User: What surface does this nanobody cover on its target, a TetR-like C-terminal domain-containing protein from Bacillales?

Target: MRSIEEELIEKMMSTINISGEENILNELLKLILINKDLCKIIFNEKNSSHVLNTVLNSAHDITIAEIRRKLPNANETHLEYFFTYSTGGIIKVIRKWINDDMNIPTEEVVQILESMNVMSSQ

Starting nanobody: QVQLQESGGGLEQPGGSLRLSCATSGVSDYVNALGWYRQAPGKQRELVATFYGDRITYYADFVEGRFTISRDNAKNTVYLQMNGLRPEDTAVYYCHARQFDYRDNSHYNYWGQGTQVTVSS

Folding the sequences together gives this model.
């Protein structure tokens, strides 16, 4: 019998759509917003949830490919450290957004996260 | 015990087509990515196309719409349809599966033996 968290992970992974105009992160935020009551319970600051950790780490290869596009001269060790940094930051920003009652649109959350990554890559 | 077995490589002319197959066994429900990498001589292995979860597909920019990844879960097989082949597509193509176990934060990578694709110039 799967737990509620395992079912949510499977739903997020199977319904996320990657297109030229949208990325994995924006689709994840949309799924969180559609399921906001459940996500507020799962992702509160006292309930350490592995859902986001599992979903983001499952996209490791795609994320590394995107980081390499921004950092074409980075070696594998640097890409892995940047992945670790980026996923950790993304998880904490999403938790804040949820704790703030999702008070800004998903597109704005993505823009904020992307602006921070551009500043880091410079 | 995870096993990945590629087939379908070969020699083609520019503009030609090949279909790669990867038979999978022992792949658990926890496989998070299943797809294809390639490695040309003297270069690092690079992602070509992969499934993320069940349905989301990702293609590297160099694919430029020429390749299509698909899967048949009843046959435990993932495919790479390669059209519009170019000499720069010459490489060994590897089937790859990746798992992430949240309980110990471990990544597990599984690789096939590779299949050679050669596109004449």
């Amino acid at each position: 019998m799967r737990s509620i968290e395992e079912e949510l992970i499977e739903k997020m992974m199977s319904t996320i759509n990657i297109s030229g105009e949208e990325n994995i992160l924006n689709e994840l935020l949309k799924l969180i917003l559609i399921n906001k009551d459940l996500c507020k319970i799962i992702f509160n600051e006292k309930n350490s949830s592995h859902v986001l950790n599992t979903v983001l780490n499952s996209a490791h290869d795609i994320t590394i490919a995107e980081i390499r596009r921004k950092l074409p001269n980075a070696n594998e060790t640097h890409l892995e450290y940047f992945f670790t940094y980026s996923t950790g930051g993304i998880i904490k920003v999403i938790r804040k957004w949820i704790n703030d009652d999702m008070n800004i649109p998903t597109e704005e959350v993505v823009q904020i996260l992307e602006s921070m990554n551009v500043m880091s890559s410079q | 015990q995870v096993q990945l077995q590629e087939s379908g490589g070969g020699l083609e002319q520019p503009g030609g087509s090949l279909r790669l197959s990867c038979a999978t066994s022992g792949v658990s429900d926890y496989v998070n990515a299943l797809g294809w990498y390639r490695q040309a001589p003297g270069k690092q292995r690079e992602l070509v196309a992969t499934f993320y979860g069940d349905r989301i597909t990702y293609y590297a920019d160099f694919v430029e719409g020429r390749f299509t990844i698909s899967r048949d879960n009843a046959k435990n097989t993932v495919y790479l349809q390669m059209n519009g082949l170019r000499p720069e597509d010459t490489a060994v193509y590897y089937c790859h599966a990746r798992q992430f176990d949240y309980r110990d934060n471990s990544h597990y990578n599984y690789w096939g033996q590779g299949t050679q694709v050669t596109v004449s110039s």

Model: It covers a mostly helical face. Target Met13, Ile16, Ile18, Ile24 and Ile62 form a hydrophobic patch under CDR2, while CDR3 lies along a more polar stretch from His50 to Asp61. Numbering is sequential along each chain, not by an antibody scheme. All structures and binding effects here are computed, and would take experiments to confirm.

User: What does Tyr58Met + Arg98Gln + Tyr102Pro do to the binder? Tyr58 rests on target Ile62 and Ala65, Arg98 engages target His60 and Asp61, and Tyr102 touches target His50.

Model: This variant is predicted to be very damaging, with no reliable placement on the target. Two rings and a salt bridge go at once, so no single replacement can be blamed. The starting design remains the parent.

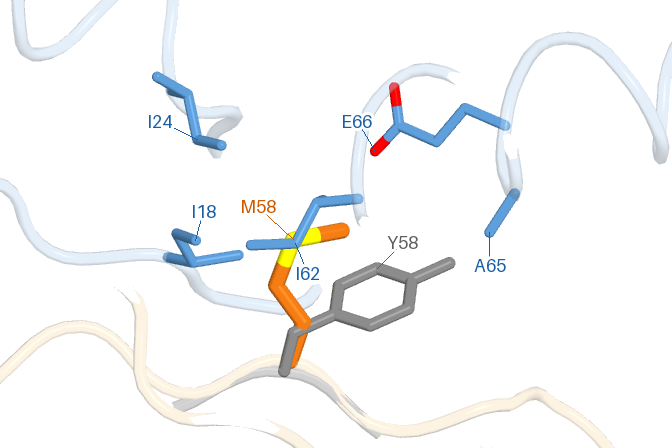
Tyr58Met overlaid on the parent's pose near target Ile62 and Ala65, with the old side chain gray, the new one orange and target residues blue, as in all close-ups. These views use one predicted model apiece and draw its polar contacts as dashes; the description keeps to bonds found in a majority of the models.

User: And Asp54Glu + Phe100Val + Tyr102Phe? Asp54 grazes target Met13 and Ser14, Phe100 lies against Asn53, Thr54 and Asn57, and Tyr102 meets His50.

Model: Computed binding falls steeply, and the variant finds no convincing position. Less bulk at 100 or the missing hydroxyl at 102 could matter, but the effects cannot be separated.

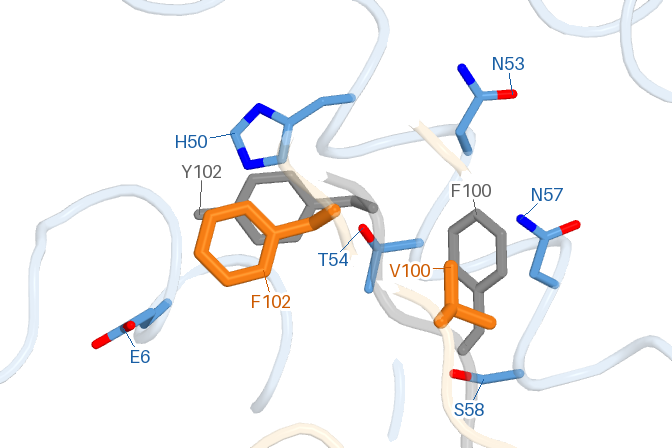
Phe100Val and Tyr102Phe near target His50, Thr54 and Asn57.

User: What about Tyr52Met? This CDR2 tyrosine contacts target Ile24, Ser58, Ala59 and Ile62, and hydrogen-bonds to the Val55 backbone.

Model: It is predicted to be helpful, and becomes the parent. Met52 keeps target Ser58, Ala59 and Ile62 and reaches Met13, while binder Ile56 gains Met13 and Ser14. A flexible, nonpolar chain may fit this patch more easily than tyrosine, enough to offset the loss of the Arg98 salt bridge and several hydrogen bonds.

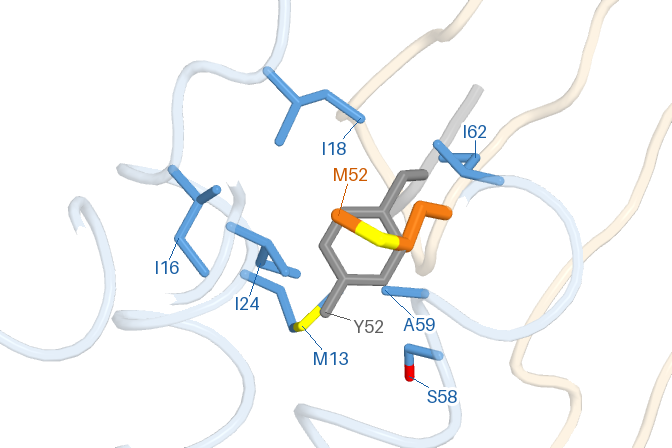
Tyr52Met among target Met13, Ile24, Ser58 and Ile62.

User: In CDR3, Asn105 now only brushes target Asn53. How does Asn105Trp fare?

Model: It is expected to hurt, so the parent stays. The tryptophan settles against target His50 and Asn53, but binder Ile56 loses Met13 and Ser14. The added CDR3 contact may come at the expense of CDR2's fit.

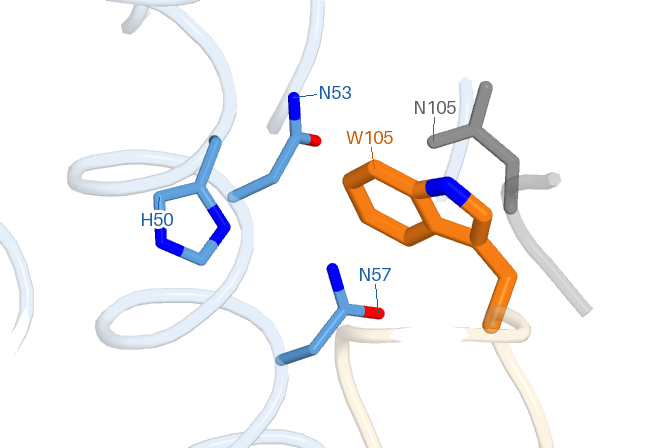
Asn105Trp beside target His50 and Asn53.

User: Consider Asp54Ser + Tyr58Phe + Arg98Ala. Asp54 sits near the like charge of target Glu10, Tyr58 touches Ile62 and hydrogen-bonds to Glu66, and Arg98 leans on His60.

Model: This variant is predicted to bind far worse, and its placement is uncertain. Any relief of charge repulsion is apparently outweighed, perhaps by losing the tyrosine hydroxyl or the long arginine side chain.

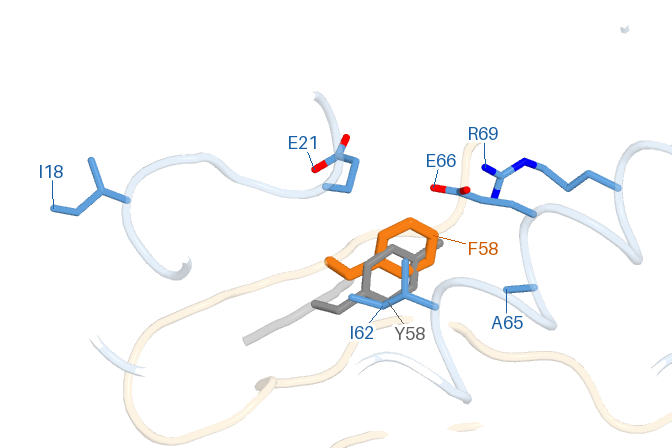
Tyr58Phe near target Ile62, Ala65 and Glu66.

User: What happens with Met52Leu + Phe100Ile + Asn105Trp? Met52 contacts target Met13, Ser58, Ala59 and Ile62, Phe100 touches Asn53 and Asn57, and Asn105 hardly reaches Asn53.

Model: Computed binding goes up, and all three pass into the new parent. Leu52 sits on target Met13 and Ile62, Ile100 on Asn57, and Trp105 spreads across His50, Asn53, Thr54 and Asn57. Binder Arg98 also regains its salt bridge to target Asp61, and binder His107 its hydrogen bond to Asn57.

Since Asn105Trp alone was predicted to hurt, context seems to matter. The smaller residue at 100 may make room for the tryptophan, though no variant isolates that effect.

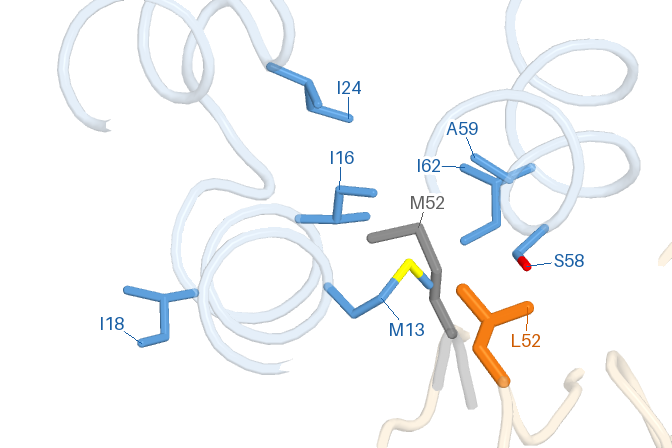
Met52Leu among target Met13, Ala59 and Ile62.

User: Binder His107 hydrogen-bonds to target Asn57 and lies against Asn57 and His60. What does His107Thr do?

Model: The replacement is predicted to be very harmful, leaving no dependable model of the complex. Threonine can hydrogen-bond, but probably lacks the reach and flat surface of the histidine ring.

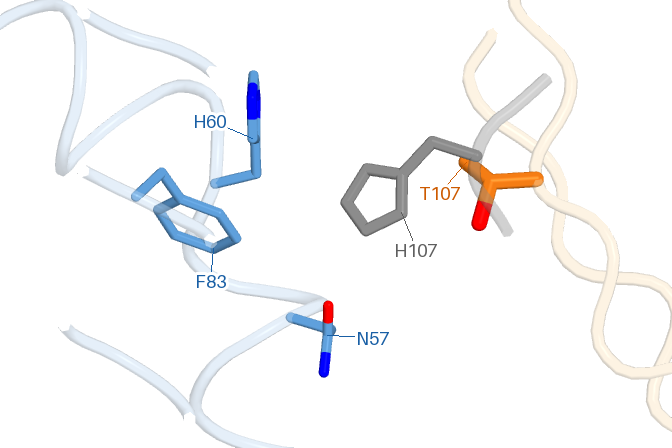
His107Thr overlaid on the parent's pose near target Asn57 and His60.

User: And Ile100Asn, where the isoleucine rests against target Asn57?

Model: It is expected to hurt badly, and the variant has no well-defined position. Although the target is polar here, nonpolar bulk, as in isoleucine or the original phenylalanine, may be what supports the loop against the helix.

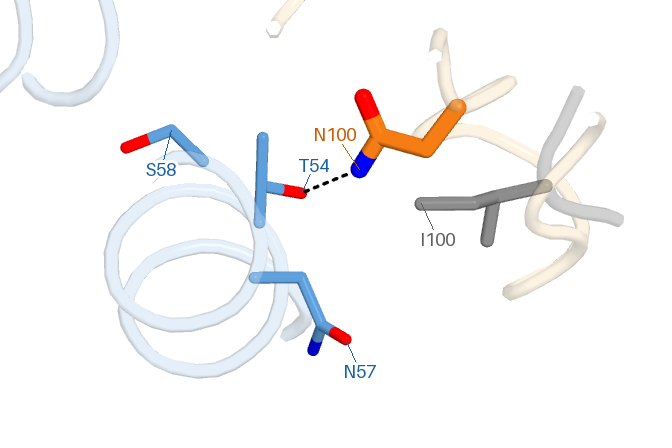
Ile100Asn near target Thr54, Asn57 and Ser58.

User: How about Tyr58Val? The tyrosine still covers target Ile62 and hydrogen-bonds to Glu66.

Model: Computed binding drops sharply, with no credible docked arrangement. Valine is hydrophobic, but it is probably too short to cover Ile62 as the ring does, and it offers Glu66 no hydrogen bond.

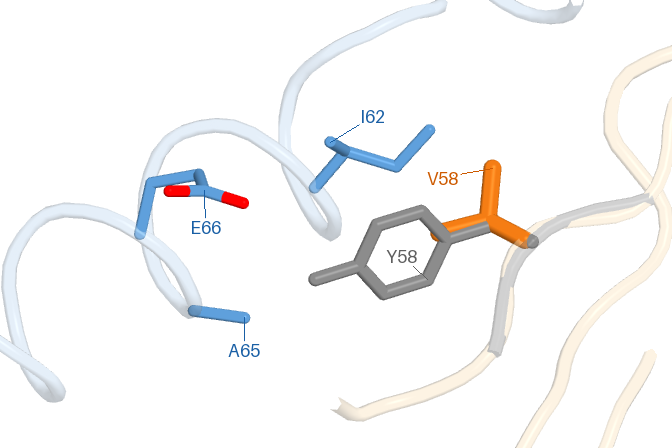
Tyr58Val overlaid on the parent's pose beside target Ile62 and Glu66.

User: Binder Tyr102 lies against target His50. What comes of Tyr102Arg?

Model: The prediction is for much worse binding, without a trustworthy placement. A flexible, charged chain may be a poor substitute for the ring, although that contact hardly explains so large an effect.

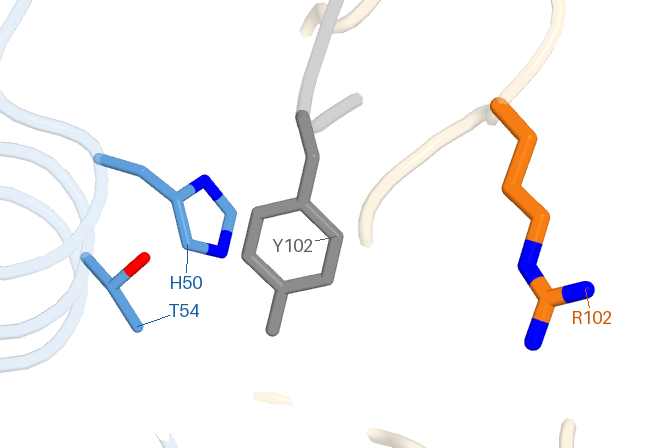
Tyr102Arg overlaid on the parent's pose near target His50 and Thr54.

User: What about Arg55Asn in CDR2? The arginine forms a salt bridge with target Glu10.

Model: It is predicted to be harmless but no better, so the parent is unchanged. Asn55 makes no lasting contact with the target. The salt bridge seems to contribute little, perhaps because water competes for both charges.

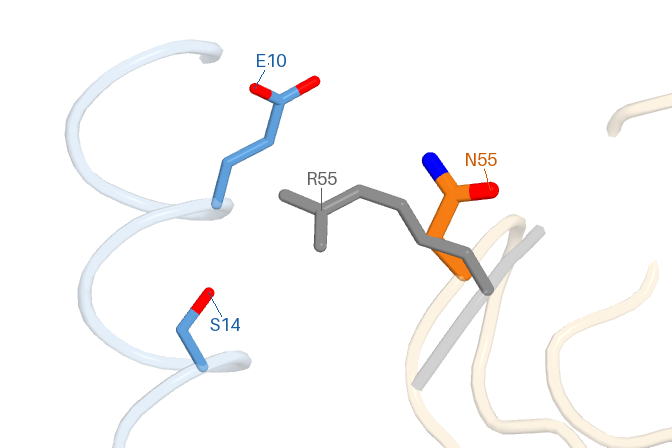
Arg55Asn near target Glu10 and Ser14.

User: Binder Tyr58 touches target Ile62 and donates a hydrogen bond to Glu66. How does Tyr58Arg compare?

Model: It is predicted to be highly damaging, and where the nanobody would sit is unclear. Arginine could in principle pair with Glu66, but that apparently does not replace an aromatic ring over Ile62.

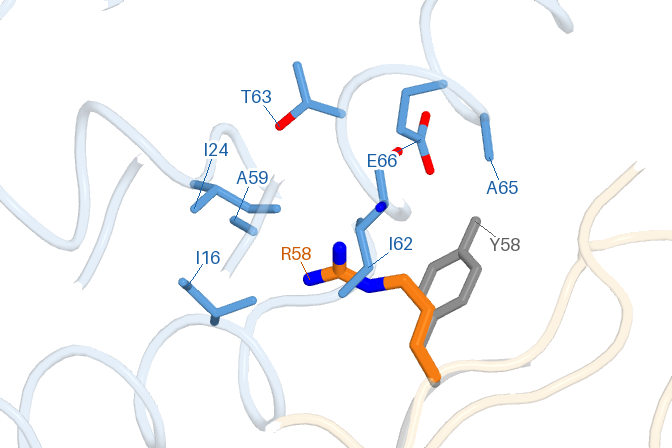
Tyr58Arg overlaid on the parent's pose near target Ile62, Ala65 and Glu66.

User: And Arg55His, at the arginine that pairs with target Glu10?

Model: This is predicted to be tolerated, with binding about level, and the parent keeps arginine. His55 hydrogen-bonds to Glu10, while the salt bridge from binder Asp61 to target Arg69 disappears. As with asparagine, the result suggests that position 55 needs no positive charge.

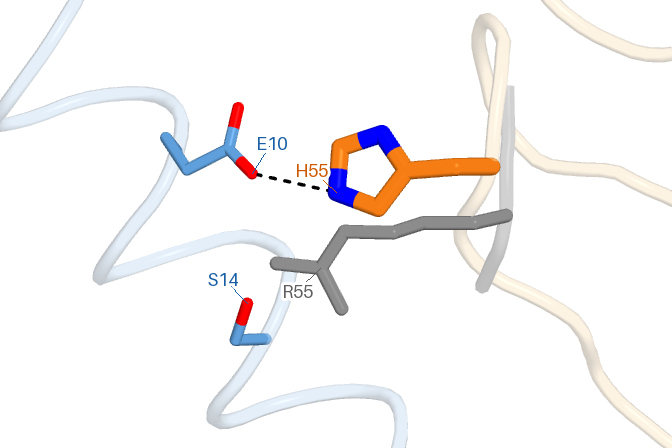
Arg55His near target Glu10 and Ser14.

User: In CDR1, Asn32 hydrogen-bonds to target Ser58. What does Asn32Lys do?

Model: The variant is predicted to bind better and takes over as parent. Lys32 forms a salt bridge with target Glu10 and lays its chain against Met13 and Ser58. The nanobody shifts, bringing its Tyr30 onto Glu10 and its Leu47 and Thr50 onto Ile62. Binder Arg98 loses its bonds to target His60 and Asp61, and Ile56 leaves Met13.

Lysine probably suits this spot because it supplies both nonpolar length and a charged tip, though the new pose may account for part of the gain.

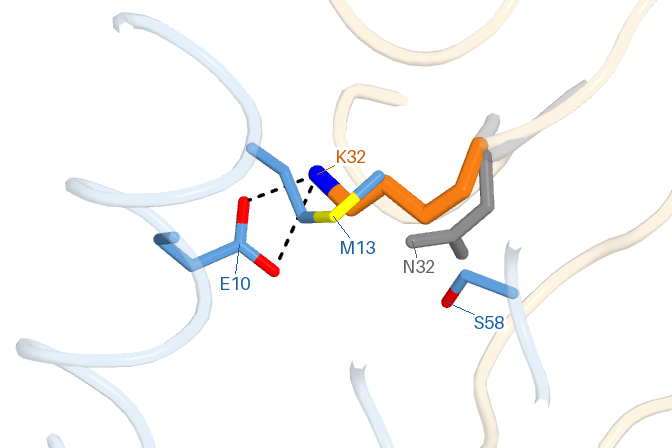
Asn32Lys near target Glu10, Met13 and Ser58, with the earlier binder overlaid on the new pose.

User: In this pose, binder Tyr58 lies across target Ile62, Ala65 and Glu66, still hydrogen-bonding to Glu66. What about Tyr58Lys?

Model: Computed binding goes down heavily, and no clear pose emerges. As with valine and arginine, the likely problem is the loss of a broad ring that covers the helix while presenting a hydroxyl to Glu66.

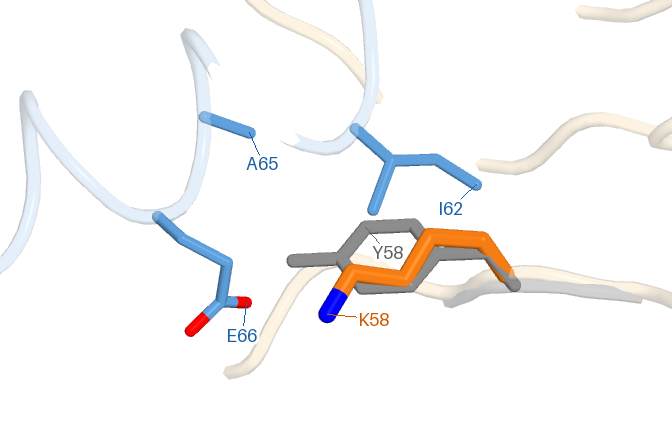
Tyr58Lys overlaid on the parent's pose beside target Ile62, Ala65 and Glu66.

User: Which design comes out best, and what does this target want from a binder?

Model: The best carries Asn32Lys + Tyr52Leu + Phe100Ile + Asn105Trp relative to the start. It is predicted to bind far better than the starting nanobody, with a confidently modelled interface.

Final nanobody: QVQLQESGGGLEQPGGSLRLSCATSGVSDYVKALGWYRQAPGKQRELVATFLGDRITYYADFVEGRFTISRDNAKNTVYLQMNGLRPEDTAVYYCHARQIDYRDWSHYNYWGQGTQVTVSS

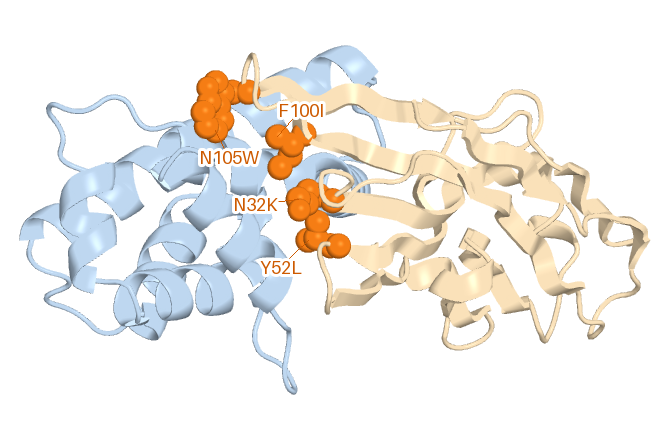
The whole final complex, with the target pale blue, the binder pale orange and side chains that differ from the start as orange spheres.

The predictions favor nonpolar cover for the target's hydrophobic patch: leucine or methionine at binder position 52 against Met13 and Ile62, with binder Ile56 over Ile16, Ile18 and Ile24. They favor tyrosine at 58, spanning target Ile62 to Glu66, and lysine at 32, reaching past Met13 to Glu10.

In CDR3 they favor nonpolar bulk at 100 against target Thr54, histidine at 107 along Thr54, Asn57 and Ser58, and tyrosine at 102, which in the final pose meets Glu6, Ile9 and Glu10. Tryptophan at 105, against target Ile9 and His50, is favored only alongside the replacements at 52 and 100. Position 55 appears permissive, while Arg98 was never replaced alone, so its importance is uncertain.

The predictions argue against valine, arginine or lysine at 58, asparagine at 100, arginine at 102 and threonine at 107. An acidic target residue nearby is not reason enough to trade a well-seated ring for a positive charge.